Q: The target is a DUF930 domain-containing protein from Pseudomonadota.

Target sequence: MSRRFMMAVGLGFLLAPAASAAPLEDTLAKMSPEFRAHQVCILRGLTAVRQEPALRKADRMKTSIFRPAVVEGTKLTASGGAVRAAGHWYALSFTCDLSGDWKKATSFSFVLGREIPQGDWERLGLWR

Starting minibinder sequence: DEEEDEEETESSLRILFQDLLDMFNEFQNSSGGSPEGKPIAEELLKQLKILMSAFKKLLSKQQ

Structure prediction before any mutation:
Amino acid sequence: MSRRFMMAVGLGFLLAPAASAAPLEDTLAKMSPEFRAHQVCILRGLTAVRQEPALRKADRMKTSIFRPAVVEGTKLTASGGAVRAAGHWYALSFTCDLSGDWKKATSFSFVLGREIPQGDWERLGLWR
Amino acid sequence: DEEEDEEETESSLRILFQDLLDMFNEFQNSSGGSPEGKPIAEELLKQLKILMSAFKKLLSKQQ
Repeated sequence: MSRRFMMAVGLGFLLAPAASAAPLEDTLAKMSPEFRAHQVCILRGLTAVRQEPALRKADRMKTSIFRPAVVEGTKLTASGGAVRAAGHWYALSFTCDLSGDWKKATSFSFVLGREIPQGDWERLGLWR
Repeated sequence: DEEEDEEETESSLRILFQDLLDMFNEFQNSSGGSPEGKPIAEELLKQLKILMSAFKKLLSKQQ
């Protein structure tokens, strides 16, 4: 029993971590921490905002269009962000809490703002 | 479902890749060629390569 368990530990190294590792999480772990934090919060944010009927087709999110997002400890705060849904951009304020390794968002809350007029998109670096 | 997990991963990688690509293009259109901008452009390219490698592995798995 115990001798088989020790040999199985070596096999478990080959089977469990590599086979169960999510390609997305592994990819995020390779990214620099600041980019990782923004990217993790964008993915969680897109899922969260899709609960709003107007944002059901949300497919892009920016953290820093009107003001730079701030990362302090494990919290990303975006007071000047934006989200695109169905070809329209909307102002978005949000707070995103991160796990200690910044690979996952542990919470996300947002306030949907006004639609951003198309005449402002170029100045803000927004694309259709 | 396992099939849904792979589709979700692909969608997430595509979203992240497009976000960094947009950021890179915007940077290049504004001042990416300046001495101050060069390190930023190089960092963005590193992140894009990481995402591209992950996306390529996912596509080869789908055949």

All structures and binding outcomes here are computed, not measured.

The first step is p.Glu26Lys, in the binder's first helix, where glutamate grazes target Leu124 and Gly125. What happens?

A: It gives a predicted gain and becomes the running best. Lysine only grazes Leu124, so contacts explain little; shedding negative charge may help.

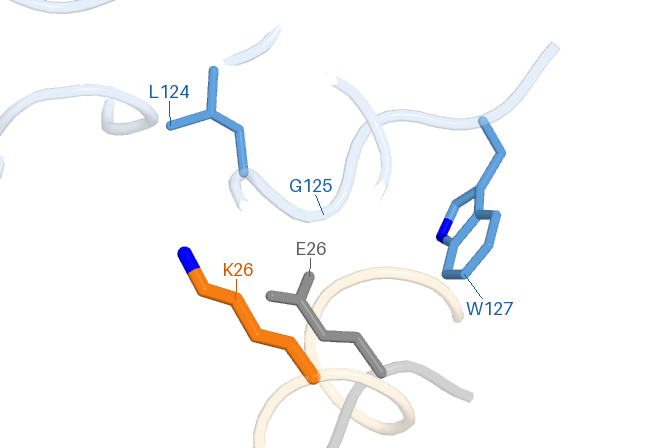
p.Glu26Lys near target Leu124, Gly125 and Trp127, with the old side chain gray, the new one orange and target residues blue. Throughout, dashed lines are the polar contacts of just the one model drawn; the discussion ignores those that don't recur across predictions.

Q: Next come p.Lys26Leu and p.Asn29Arg together. Lys26 brushes target Leu124, and nearby Asn29 has no lasting contact.

A: The predicted effect is positive, and both carry forward. Leucine packs against Leu124, while arginine skims target Glu122 and Trp127. Better hydrophobic packing may contribute, but neither change is tested alone.

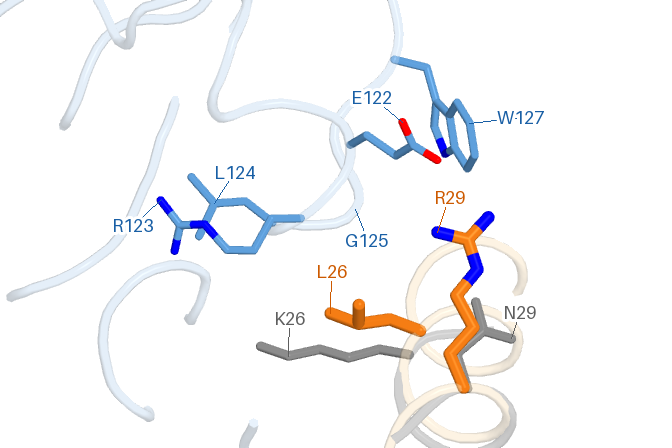
p.Lys26Leu and p.Asn29Arg near target Glu122, Leu124 and Trp127, with the old binder overlaid on the new pose.

Q: What about p.Leu16Glu with p.Gln47Met? Leu16, in the first helix, rests against target Gln39 and Leu43. Gln47, in the second, contacts target Met31 and Phe35 and hydrogen-bonds to the Ser32 backbone.

A: The pair is computed to be strongly unfavorable, with no reliable binding arrangement. Burying a charge or losing glutamine's hydrogen bond could each be responsible.

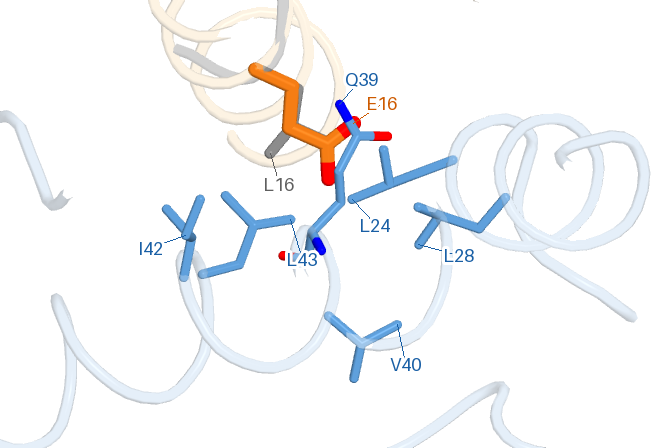
p.Leu16Glu near target Gln39 and Leu43, with the variant overlaid on the earlier pose.

Q: And p.Leu16Arg with p.Gln47Met, replacing those same residues?

A: Again there is a large predicted loss and no dependable pose. Position 16 may tolerate neither charge, but the shared methionine could also explain both results.

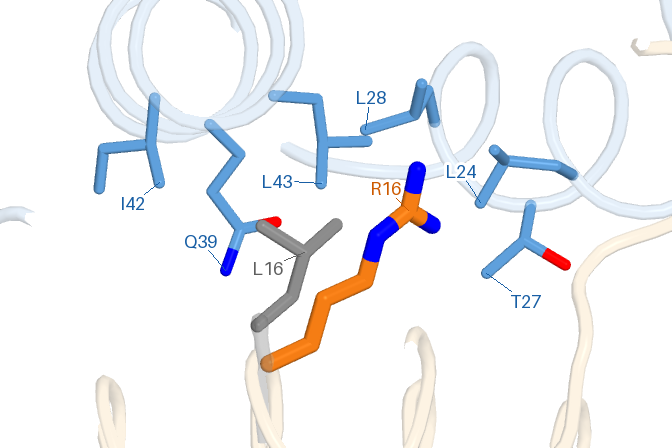
p.Leu16Arg near target Gln39 and Leu43, with the variant overlaid on the earlier pose.

Q: In the first helix, Gln18 lightly touches Arg60 and Lys62 on a target strand. What does p.Gln18Asp do?

A: It is computed to be favorable and joins the running best. Aspartate forms a salt bridge with Arg60 and contacts target Arg128. Binder Asp22 and Arg29 also gain salt bridges, to target Arg128 and Glu122 respectively. Negative charge probably suits this basic patch.

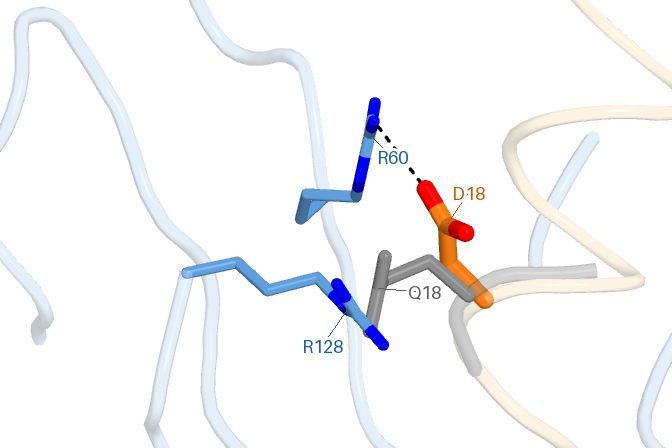
p.Gln18Asp beside target Arg60 and Arg128.

Q: Neighboring Asp19 lies against target Ile42 and forms a salt bridge with target Lys62. How does p.Asp19Asn fare?

A: The predicted effect is strongly negative, leaving no trustworthy pose. Asparagine is similar in size but neutral, which suggests the charge pairing matters.

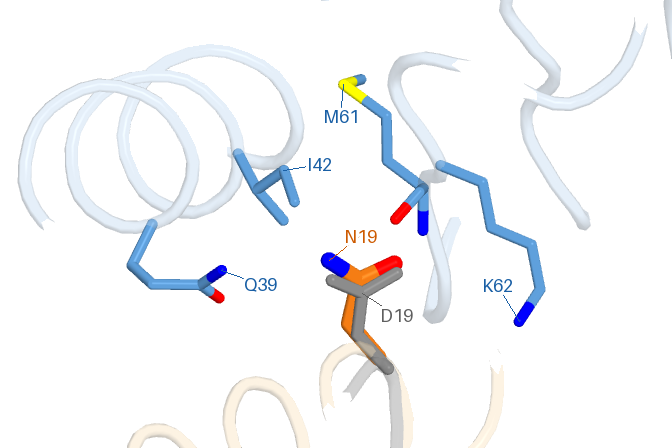
p.Asp19Asn near target Gln39, Ile42 and Lys62.

Q: Then p.Phe27Thr, at a first-helix position without steady target contact?

A: That brings a predicted loss. Threonine makes no steady contact either, but binder Asp18 and Asp22 let go of target Arg128. The effect seems indirect; perhaps phenylalanine supports the binder's own fold.

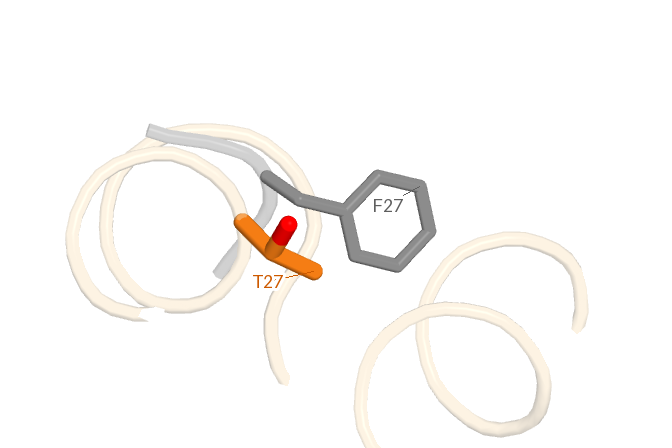
p.Phe27Thr, with no target residue close enough to show.

Q: On the second helix, Ile50 packs against target Lys30 and Met31. What follows from p.Ile50Glu?

A: A large predicted loss follows. Glutamate forms a salt bridge with Lys30 but gives up Met31. An exposed charge pair apparently cannot replace that hydrophobic packing.

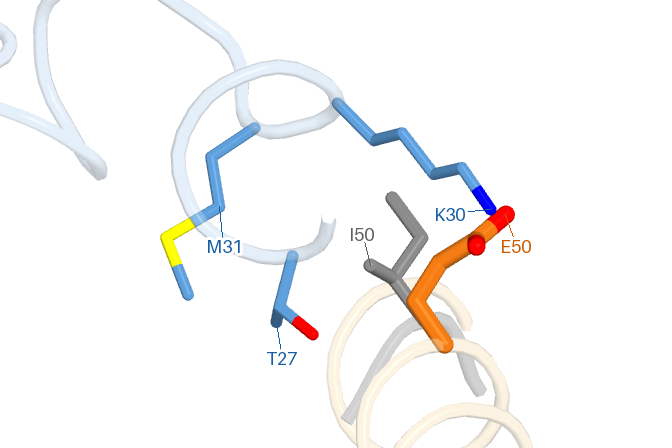
p.Ile50Glu near target Thr27, Lys30 and Met31.

Q: Near the binder's N-terminus, Glu2 touches target Pro17. What about p.Glu2Ala?

A: The prediction is essentially unchanged, so the running best stays. Alanine has no steady partner, suggesting the Pro17 contact adds little.

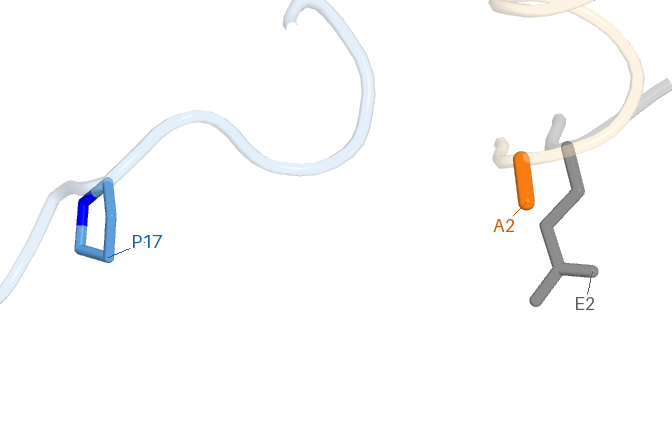
p.Glu2Ala with target Pro17.

Q: Leu51, in the second helix, sits against target Met31. How does p.Leu51Gln compare?

A: It is computed to be highly unfavorable, and no convincing pose emerges. A polar amide probably makes a poor partner for methionine's nonpolar side chain.

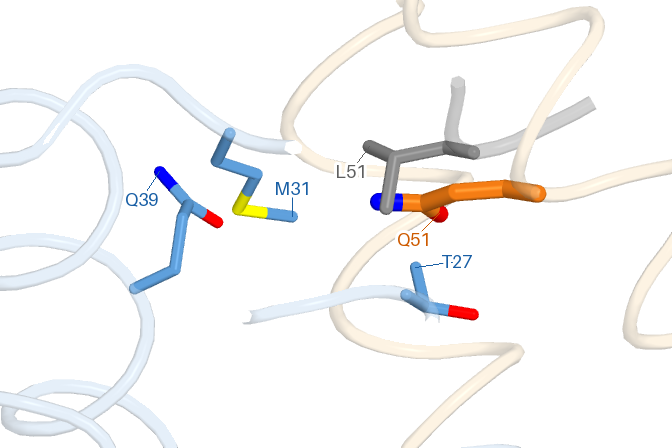
p.Leu51Gln near target Thr27, Met31 and Gln39.

Q: The next step is p.Asp22His, in the first helix. Asp22 has salt bridges to target Lys62 and Arg128 and leans on target Trp127.

A: The result is a predicted gain, and histidine is kept. It retains the Trp127 contact without the salt bridges. Binder Ile15 gains packing on target Leu43 and Arg60, while binder Arg29 loses its bridge to target Glu122. A ring may suit tryptophan better, though the surrounding rearrangement could also matter.

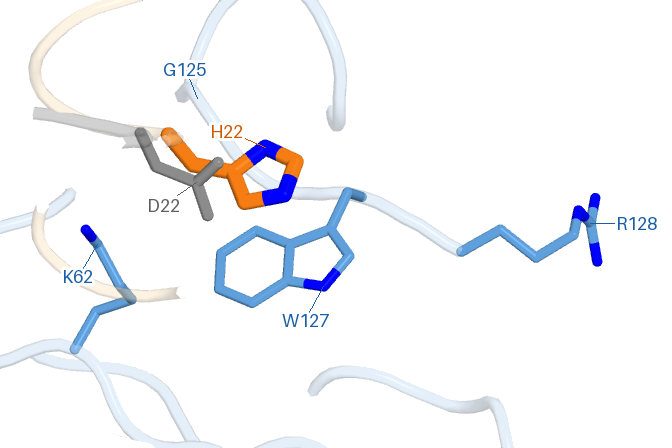
p.Asp22His near target Lys62, Trp127 and Arg128.

Q: Glu2 has no steady target contact in this running best. What does p.Glu2Tyr do?

A: The predicted effect is neutral, and the change is dropped. Tyrosine finds no partner either, so this position appears peripheral.

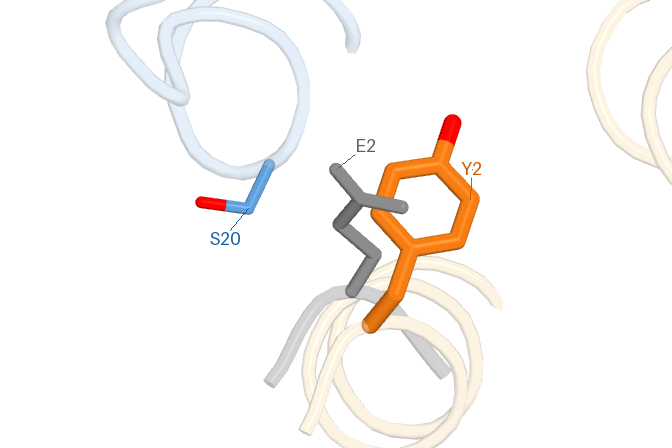
p.Glu2Tyr with target Ser20.

Q: And p.Asp5Phe, early in the first helix, where aspartate touches Ser20 in a target loop?

A: It is computed to make little difference, so Asp5 stays. Phenylalanine contacts Ser20 and target Ala21, but these small residues probably offer a ring little burial.

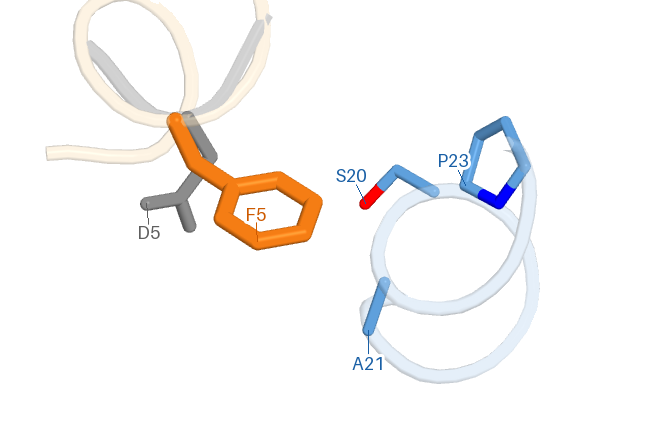
p.Asp5Phe near target Ser20, Ala21 and Pro23.

Q: Further along, Leu13 packs against Leu24 in a target helix. What comes of p.Leu13Thr?

A: The predicted loss is large. Threonine hardly reaches Leu24, the binder shifts, and its Ser12 loses Leu24 too. The shorter, more polar side chain likely leaves this hydrophobic patch underfilled.

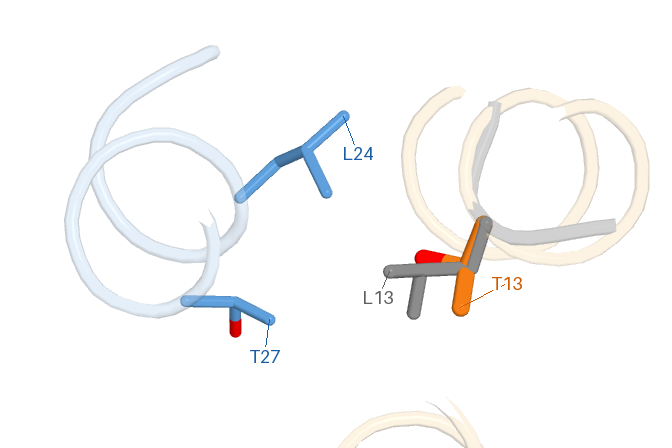
p.Leu13Thr near target Leu24 and Thr27.

Q: Now p.Glu2Tyr comes with p.Leu51Ile. Glu2 lacks a steady contact, and Leu51 rests on target Met31.

A: Together they are computed to be about neutral, and neither is kept. Tyrosine remains unpartnered, while isoleucine grazes target Thr27, Met31 and Gln39. Since tyrosine alone was neutral, isoleucine seems tolerated, probably because it stays hydrophobic where glutamine did not.

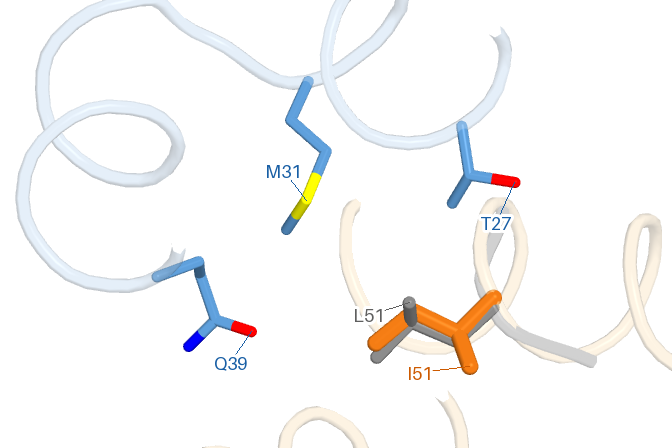
p.Leu51Ile near target Thr27, Met31 and Gln39.

Q: What about p.Asp18Leu? This first-helix aspartate contacts target Arg60 and Trp127, with a salt bridge to Arg60.

A: The predicted effect is strongly negative. Leucine only brushes both residues, and binder Ile15 also loses Arg60. With aspartate outperforming both glutamine and leucine, charge is the likely advantage.

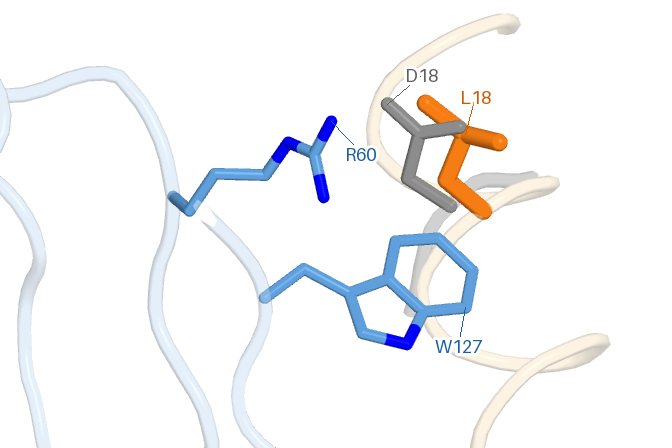
p.Asp18Leu beside target Arg60 and Trp127.

Q: Which design is best overall?

A: The one carrying p.Gln18Asp, p.Asp22His, p.Glu26Leu and p.Asn29Arg. It shows a large predicted gain over the start, with a confidently modelled interface.

Final sequence: DEEEDEEETESSLRILFDDLLHMFNLFQRSSGGSPEGKPIAEELLKQLKILMSAFKKLLSKQQ

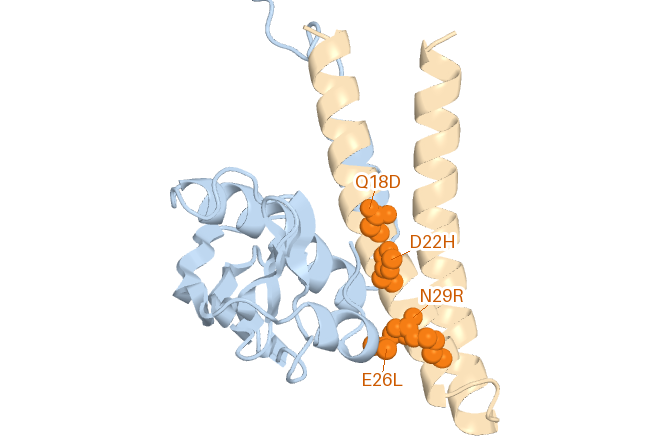
The final complex, with the target pale blue, the binder pale orange and side chains differing from the start as orange spheres.

Q: What does this target want from a binder?

A: The predictions favor hydrophobic side chains against its helices: binder Leu13 on target Leu24, Ile50 on target Lys30 and Met31, and leucine or isoleucine at 51 near Met31. Binder Ile15, Leu20 and Leu44 extend this packing over target Leu43 and Phe35, though they are untested. Leu16 and Gln47 look worth keeping, but were only changed together.

Along the target's basic strand, the predictions favor binder Asp18 facing Arg60 and Asp19 facing Lys62. Beyond it they favor binder His22 against target Trp127 and, as a pair, binder Leu26 and Arg29 near the target's Glu122 to Gly125 stretch. Binder positions 2 and 5 appear permissive.

They disfavor neutralizing binder position 18 or 19, putting polar residues at 13, 50 or 51, even for a new salt bridge, and trading Phe27 for threonine, despite its lack of steady target contact.